# Exploring nanobody mutations against a DUF192 protein

The target is a DUF192 domain-containing protein from a Candidatus Pacearchaeota archaeon.

Target sequence: MVIFKFRHKSAEFSLNVFECKTILQKASGLMFRRKSGSLLFHFKKYTREPIHSFFCVPFLAIWFCDEKIVDFRYVKPWQLSVRSRKKFNKLLEIPNTDEKFAFFLDKFRKI

Starting nanobody, numbered sequentially rather than by an antibody scheme: EVQLVESGGGVVQPGGSLRLSCVASRINFRLSTMAWYRQTPGNQRDWLATIFRAGDTQYADSVKGRFTVSRDNAKNTVYLQMNSLRPEDTALYYCRDSVRGYWGQGTLVTVSS

Modelled complex:
């Protein structure tokens, strides 16, 4: 696991993540993980590929284009297709089993 | 009933230091996530710092490097050490149990010549 840092709303946040770089790691994601920390997915190309939440706990999805957040969503289980509004090359998934889930959910909700 | 009581506010000159305390009762403090906020009249409360149960911390840019949050689980107390204080730090400072959403009453900090 590594520390991932990113900026949002005039603060730098940090979070321990497991980096998912292989095709197998990307395909499995949070599936069948009843107790998981946060996952960071790296993509070689900019993409708008959807994600699904089958067999996943609830999670906060944050999409990045390089260093910039381009979209975020609270994702309920059993969603067929969840898409970022813009192209991205990194995806952070913070599951509700991460102790910092509530903290980040609060920082990413609309006023 | 959960109670959060802030103390340590006061009047201090620019460049000065102040240490705030917040004593929590009737919560499982060891498992809590505690935060400090501040509020000026007519504005929403601004988040400043959070300390998680493992002792790791996160800070807003406005206070990073000047303020330090810490906890003493034996005393059910969270602290905010404020250094290099500026007039714009003048505010009512609140402690919060972020998990349960409880707030303290606040302690006033005035930074003035």
């Amino acid at each position: 696991m590594v520390i991932f840092k990113f900026r949002h709303k005039s603060a730098e946040f940090s979070l321990n993540v497991f980096e998912c770089k292989t095709i197998l790691q990307k395909a499995s994601g949070l599936m069948f993980r009843r107790k998981s920390g946060s996952l960071l997915f790296h993509f070689k190309k900019y993409t708008r590929e959807p994600i699904h939440s089958f067999f996943c706990v609830p999670f906060l999805a944050i999409w990045f284009c390089d260093e910039k957040i381009v979209d975020f969503r609270y994702v309920k289980p059993w969603q067929l297709s969840v898409r970022s509004r813009k192209k991205f090359n990194k995806l952070l998934e913070i599951p509700n089993t991460d102790e910092k889930f509530a903290f980040f959910l609060d920082k990413f909700r609309k006023i | 009933e959960v109670q959060l009581v802030e103390s340590g506010g006061g009047v201090v000159q620019p460049g000065g230091s102040l240490r705030l305390s917040c004593v929590a009762s009737r919560i499982n403090f060891r498992l809590s996530t505690m935060a400090w906020y501040r509020q000026t009249p007519g504005n929403q409360r601004d988040w400043l710092a959070t300390i998680f149960r493992a002792g790791d911390t996160q800070y807003a840019d406005s206070v990073k490097g000047r303020f330090t949050v810490s906890r003493d689980n034996a005393k059910n107390t969270v602290y905010l050490q404020m250094n290099s204080l500026r007039p714009e730090d003048t505010a009512l400072y609140y402690c919060r149990d972020s998990v349960r959403g409880y707030w303290g009453q606040g302690t006033l900090v005035t930074v003035s010549s």

Every structure and every effect on binding described here is predicted by computation, not measured.

## Asn50 and Tyr53

With asparagine in place of Thr50 and tyrosine in place of Arg53, the nanobody scores far below the starting sequence, which remains the working design. Originally, these CDR2 residues touch target Phe103 and form a salt bridge with target Glu99, respectively. The variant has no reliable pose, and the effects of its two mutations cannot be separated.

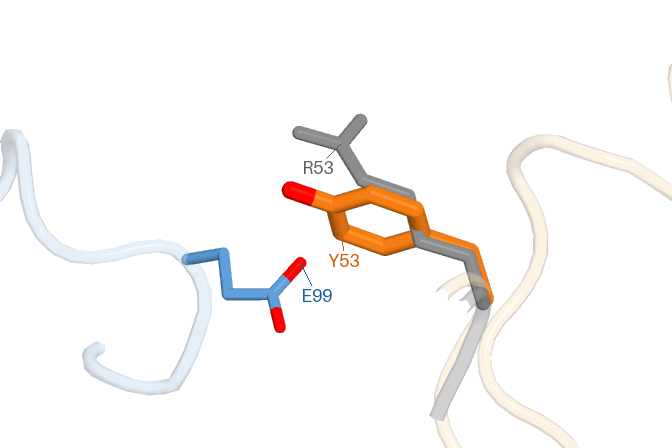
Tyrosine (orange) in place of Arg53 (gray) is overlaid on the earlier pose, with target Glu99 in blue. Throughout, dashed lines are the polar contacts of just the one model drawn; the text counts only contacts that most of the models share.

## Tyr52

Tyrosine in place of Phe52 is predicted to bind far worse. This CDR2 phenylalanine rests against target Lys100 and Phe103. Tyrosine adds only a hydroxyl, yet the binding arrangement becomes uncertain; perhaps that group finds neither room nor a hydrogen-bond partner.

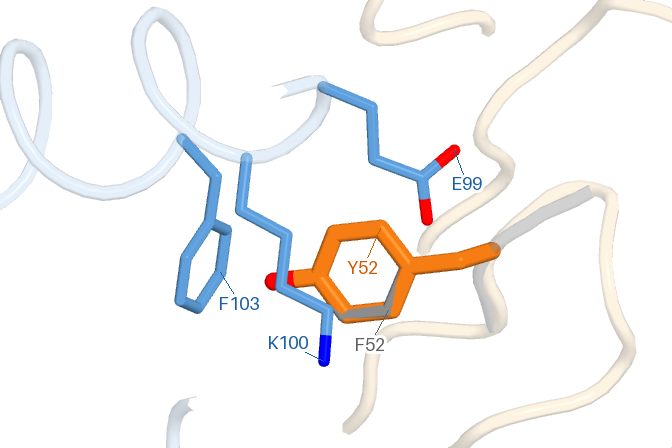
Tyrosine in place of Phe52 is superimposed on the earlier pose beside target Glu99, Lys100 and Phe103.

## Phe50

Phenylalanine in place of Thr50 underperforms badly in silico. Since the threonine touches target Phe103, a second aromatic ring might seem a natural partner. However, no dependable complex emerges, possibly because the ring is too large for the space.

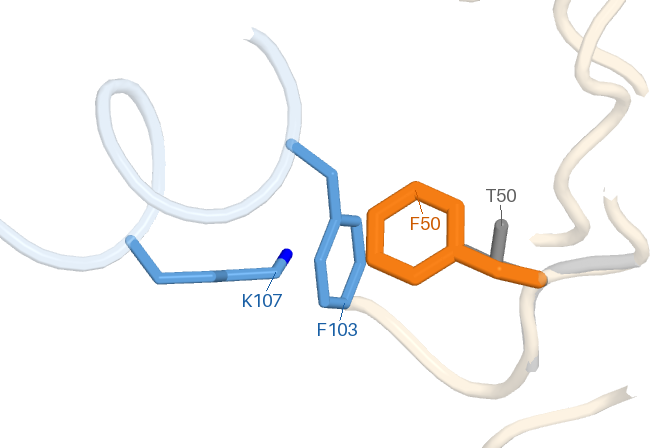
Phenylalanine in place of Thr50 is overlaid on the earlier pose near target Phe103 and Lys107.

## Leu52

Leucine in place of Phe52 scores far below the working design and cannot be placed on the target with confidence. Leucine is still hydrophobic, so packing against target Lys100 and Phe103 may depend on phenylalanine's flat shape as well.

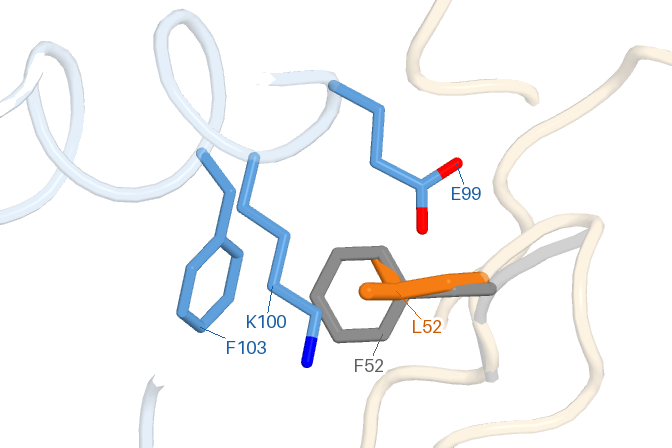
Leucine in place of Phe52 appears on the earlier pose with target Glu99, Lys100 and Phe103.

## Gly53

Glycine in place of Arg53 scores about level with the working design and is not adopted. The salt bridge to target Glu99 disappears, and glycine makes no lasting contact. The bridge thus seems to contribute little, as often happens when water competes for both charges.

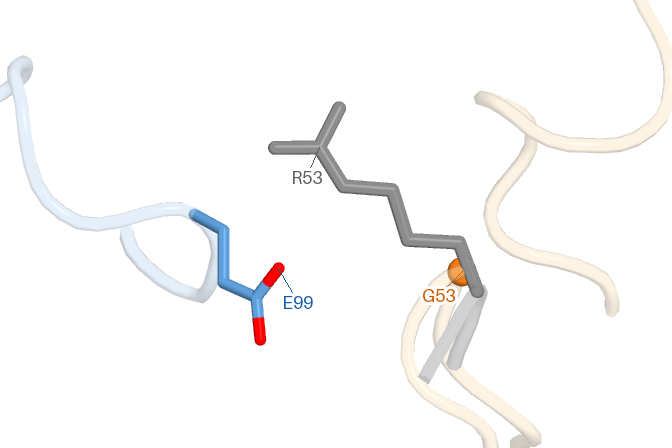
Glycine in place of Arg53 is shown near target Glu99.

## Trp58 and Phe59

Tryptophan in place of Gln58, together with phenylalanine in place of Tyr59, outperforms the working design in silico. Both CDR2 mutations are carried forward.

Gln58 lies against target Phe13 and Phe103 and hydrogen-bonds to the backbone of target Ser14. Tryptophan preserves these interactions and extends the packing to target Ser14, Lys100 and Phe104. Its broad indole ring carries a hydrogen-bond donor, a plausible match for an aromatic patch edged by backbone.

Position 59 stays peripheral: tyrosine grazes target Ala11 and Glu12, phenylalanine only the former. Meanwhile, the binder's framework Trp47 trades contact with target Lys107 for target Ala11. The contacts suggest a larger role for Trp58, but this design cannot assign the gain to either mutation.

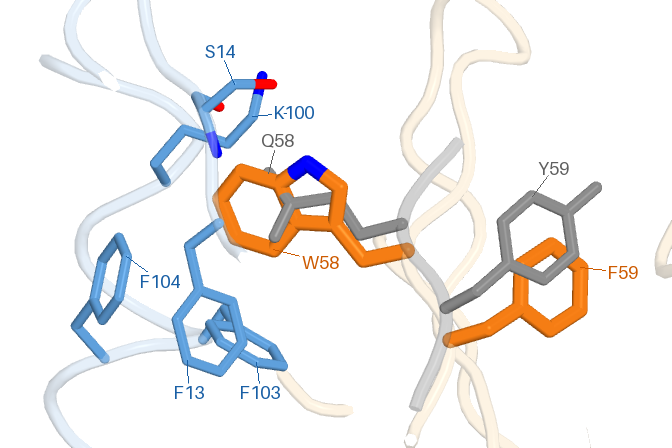
Tryptophan in place of Gln58 and phenylalanine in place of Tyr59 appear with target Phe13, Ser14, Lys100, Phe103 and Phe104.

## Ile53 and Leu59

Isoleucine in place of Arg53 plus leucine in place of Phe59 is predicted to bind much worse than the new working design. Beforehand, Arg53 packs and pairs its charge with target Glu99, while Phe59 only brushes target Ala11. Afterward, the pose is unresolved. Given the earlier tolerance for glycine at 53, these contacts do not explain the drop.

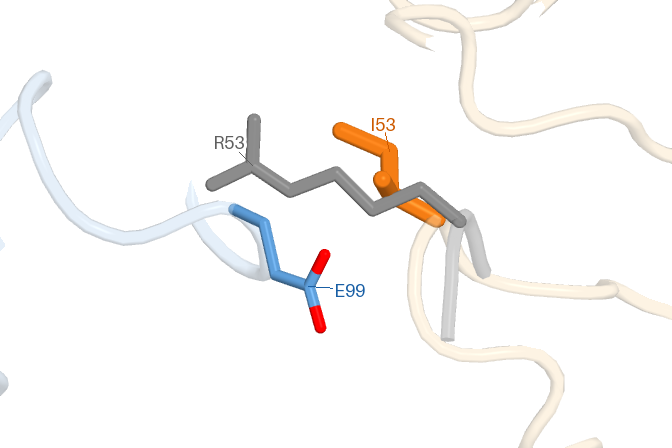
Isoleucine in place of Arg53 is laid over the earlier pose beside target Glu99.

## Ser96

Serine in place of Arg96 leaves predicted binding essentially unchanged, and the working design keeps arginine. This CDR3 residue forms a salt bridge with target Asp106, whereas serine has no persistent partner. Another charge pair therefore appears dispensable.

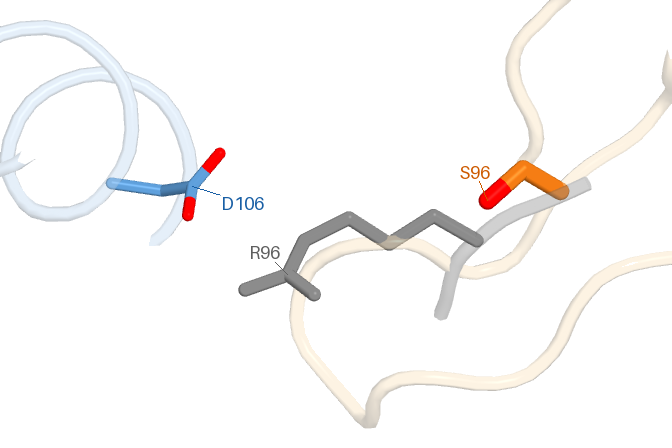
Serine in place of Arg96 is shown near target Asp106.

## Tyr52 and Tyr56

A design with tyrosine in place of both Phe52 and Asp56 underperforms severely in silico. In the working design, Phe52 contacts target Glu99, Lys100 and Phe103. Asp56, also in CDR2, pairs with target Lys100 while lying near the like charge of target Glu99. Removing its charge would sacrifice attraction along with repulsion, though the variant offers no trustworthy pose to inspect. Tyr52 alone could account for the loss.

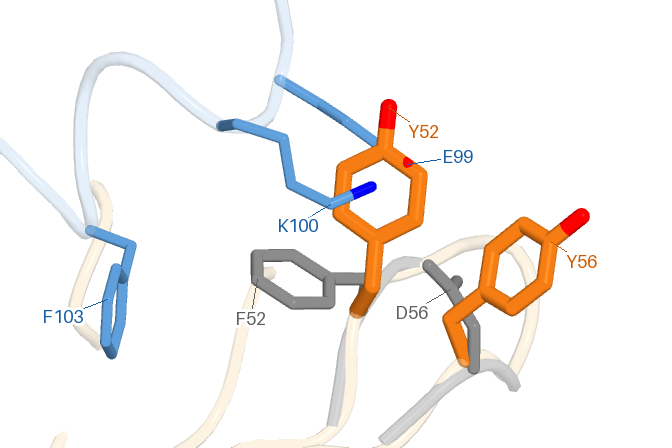
Tyrosines in place of Phe52 and Asp56 are overlaid on the earlier pose with target Glu99, Lys100 and Phe103.

## Ile50

Isoleucine in place of Thr50 scores below the working design. It touches target Phe103 as threonine does, but the binder's Phe52 loses its own contact with that ring. The bulkier side chain may disturb its neighbor's packing, which is why contacts beyond the mutated position are worth checking.

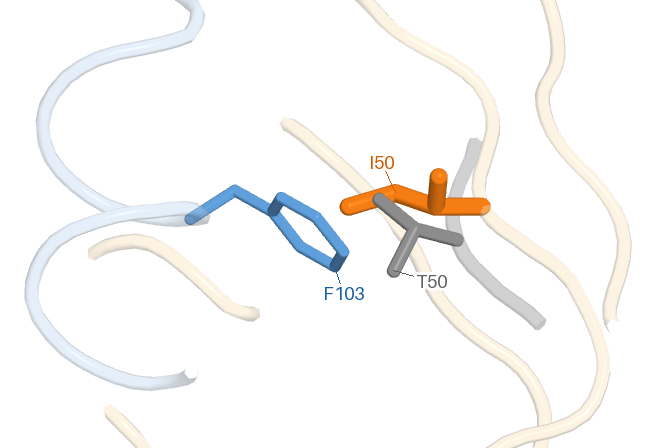
Isoleucine in place of Thr50 is shown beside target Phe103.

## Leu33 and Gln52

Predicted binding is far worse with leucine in place of Thr33 and glutamine in place of Phe52. Thr33, in CDR1, only skims target Glu99, whereas Phe52 packs against the target's Glu99 to Phe103 stretch. A polar amide may substitute poorly for that ring, but two mutations and an uncertain pose leave the cause open.

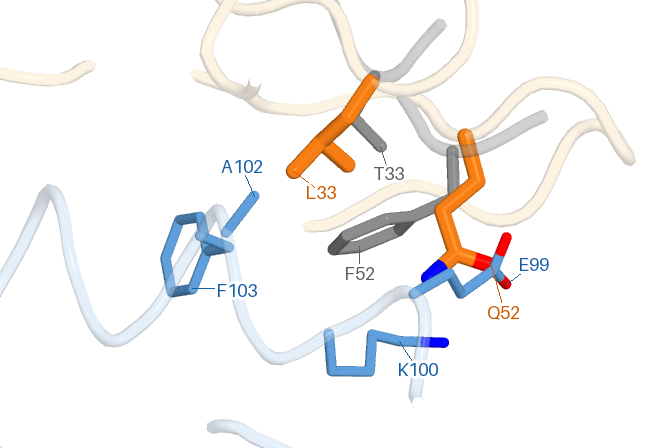
Glutamine in place of Phe52 and leucine in place of Thr33 appear on the earlier pose with target Glu99, Lys100, Ala102 and Phe103.

## Asn58

Asparagine in place of Trp58 scores far below the working design. Of tryptophan's partners, only target Phe103 remains, and the hydrogen bond to the target's Ser14 backbone is gone. The binder's Trp47 regains target Lys107, evidently without compensating. Asparagine seems too short and polar to cover this aromatic patch.

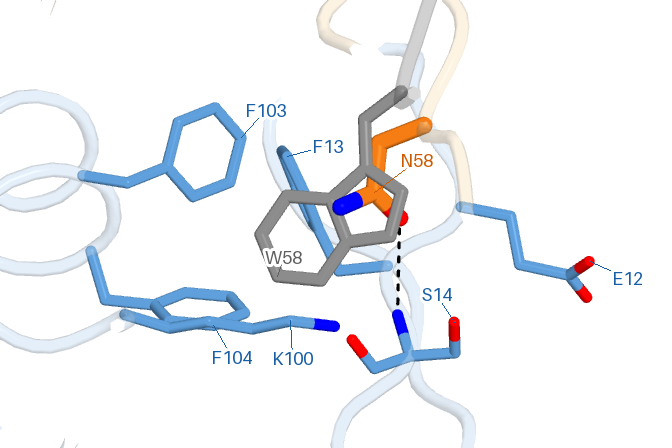
Asparagine in place of Trp58 is shown with target Glu12, Phe13, Ser14, Lys100, Phe103 and Phe104.

## Tyr52 alongside Trp58 and Phe59

Tyrosine in place of Phe52, now in the updated working design, underperforms by a wide margin in silico. Phenylalanine's packing on target Glu99, Lys100 and Phe103 gives way to an ill-defined complex. The improved interface nearby apparently does not make the hydroxyl acceptable.

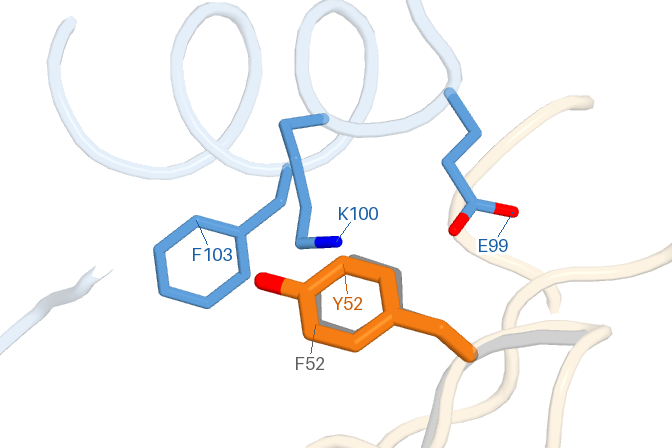
Tyrosine in place of Phe52 is set on the earlier pose near target Glu99, Lys100 and Phe103.

## Phe50 and Lys53

Combining phenylalanine in place of Thr50 with lysine in place of Arg53 gives much worse predicted binding. Without a reliable pose, the original contacts with target Phe103 and Glu99 cannot be followed. Lysine preserves the positive charge, so suspicion falls on Phe50, which was already costly alone.

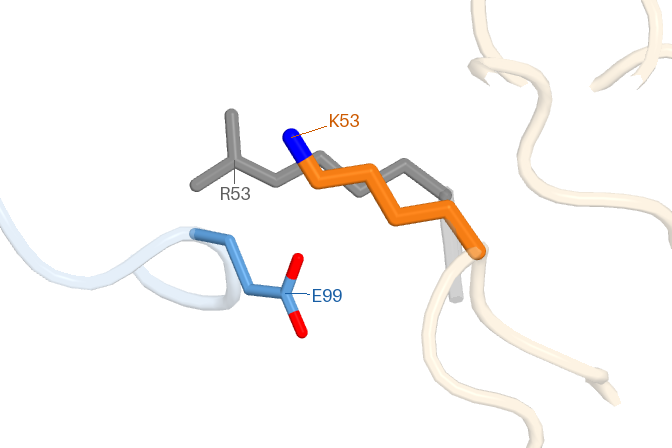
Lysine in place of Arg53 is shown near target Glu99.

## Gln52

Glutamine in place of Phe52, by itself, scores far below the working design. No convincing arrangement replaces the ring's contacts with target Glu99, Lys100 and Phe103. This mutation is thus sufficient for a large loss without Leu33, plausibly because it removes a rigid nonpolar surface.

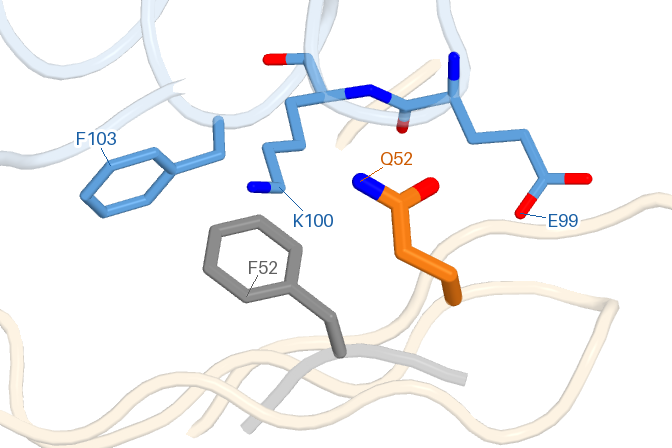
Glutamine in place of Phe52 appears with target Glu99, Lys100 and Phe103.

## Tyr53 and binder Glu99

Tyrosine in place of Arg53 with glutamate in place of Val99 greatly underperforms in silico. Arg53 pairs with target Glu99, while the binder's Val99, in CDR3, lightly touches target Ala102. Both mutations make the binder more negative, which might be unfavorable near target Glu99 and Asp106, but the pose is too uncertain to tell.

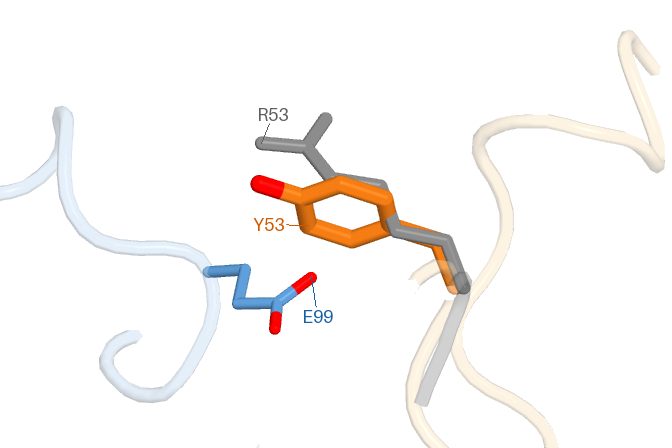
Tyrosine in place of Arg53 is superimposed on the earlier pose beside target Glu99.

## Ser54

Serine in place of Ala54 is predicted to bind far better and joins the working design. Alanine at this CDR2 position has no stable contact with the target. Serine hydrogen-bonds to target Glu99 through both its hydroxyl and its backbone.

A carboxylate can accept several hydrogen bonds, and serine supplies a donor with little added bulk. The binder's neighboring Arg53 now also bonds to target Glu99 through its backbone, without the salt bridge. The gain probably comes from this compact network securing the loop against the glutamate.

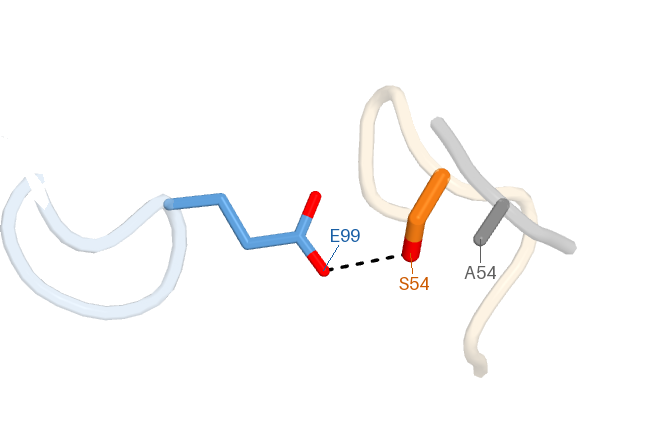
Serine in place of Ala54 is shown beside target Glu99.

## Val52 and Lys96

Valine in place of Phe52 and lysine in place of Arg96 together score far below the new working design. Valine merely grazes target Glu99 and Lys100 and misses target Phe103. Lysine keeps the salt bridge to target Asp106 and avoids arginine's closeness to the positive target Lys110.

Elsewhere in the binder, Arg53 exchanges its backbone hydrogen bond to target Glu99 for a salt bridge, and Asp56 gains packing against target Lys100. Lost aromatic packing is the likeliest cause, although neither mutation is tested alone.

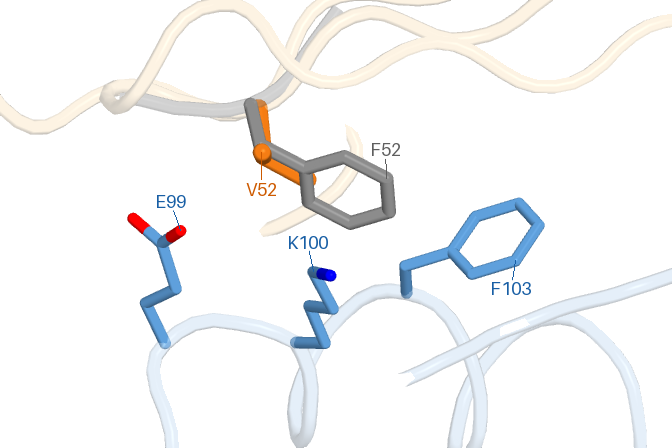
Valine in place of Phe52 is shown with target Glu99, Lys100 and Phe103.

## Trp52 and Leu56

With tryptophan in place of Phe52 and leucine in place of Asp56, the design is predicted to bind much worse and has no well-defined pose. Tryptophan may overfill phenylalanine's space beside target Phe103, and leucine cannot reproduce aspartate's salt bridge to target Lys100. Either could be responsible.

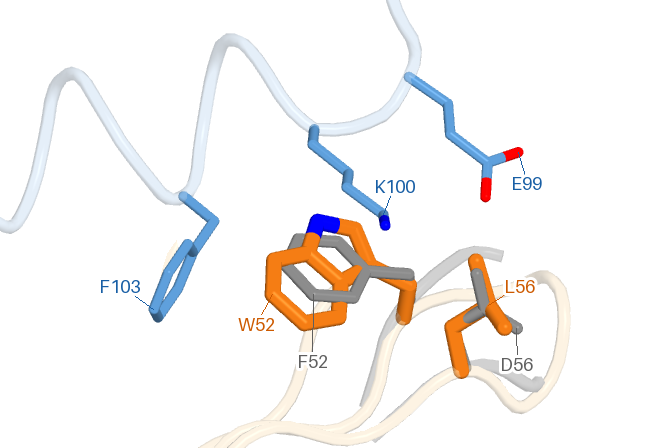
Tryptophan in place of Phe52 and leucine in place of Asp56 appear with target Glu99, Lys100 and Phe103.

## The resulting design

The best design carries serine in place of Ala54, tryptophan in place of Gln58 and phenylalanine in place of Tyr59. It scores far above the starting nanobody, and its interface is predicted with confidence.

Final sequence: EVQLVESGGGVVQPGGSLRLSCVASRINFRLSTMAWYRQTPGNQRDWLATIFRSGDTWFADSVKGRFTVSRDNAKNTVYLQMNSLRPEDTALYYCRDSVRGYWGQGTLVTVSS

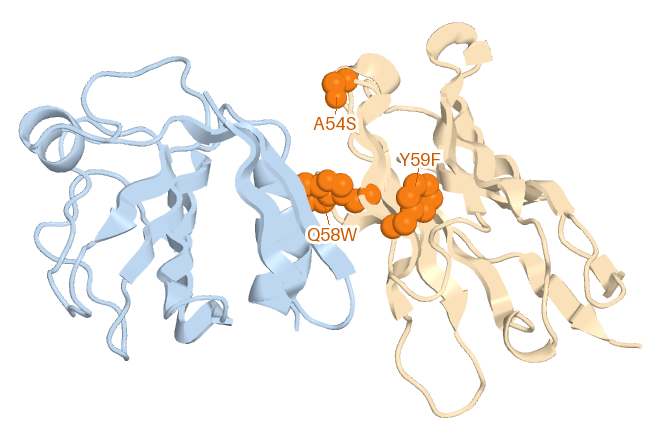
The final complex shows the target in pale blue, the binder in pale orange and the mutated side chains as orange spheres.

## What this target wants from a binder

The predictions favor an interface built around CDR2. They prefer tryptophan at binder position 58, covering target Phe13, Phe103 and Phe104 while bonding to the target's Ser14 backbone, and a small hydrogen-bond donor, serine, at 54 for target Glu99. Around target Phe103, they favor phenylalanine at 52 and compact threonine at 50.

In the binder's framework, Trp47 adds packing against target Ala11, Phe13 and Phe103, and Asp61 engages target Arg7 and Ser10, though neither is tested by mutation. Binder positions 56 and 59 change only alongside others, so their preferences remain unclear.

The predictions argue against extra bulk at 50, a short polar residue at 58 and every replacement tried at 52, even tyrosine. The salt bridges from binder Arg53 and Arg96 each appear expendable, although all designs combining a mutation at 53 with another score poorly. Overall, predicted binding depends more on fitted aromatic packing and well-placed hydrogen bonds than on those charge pairs.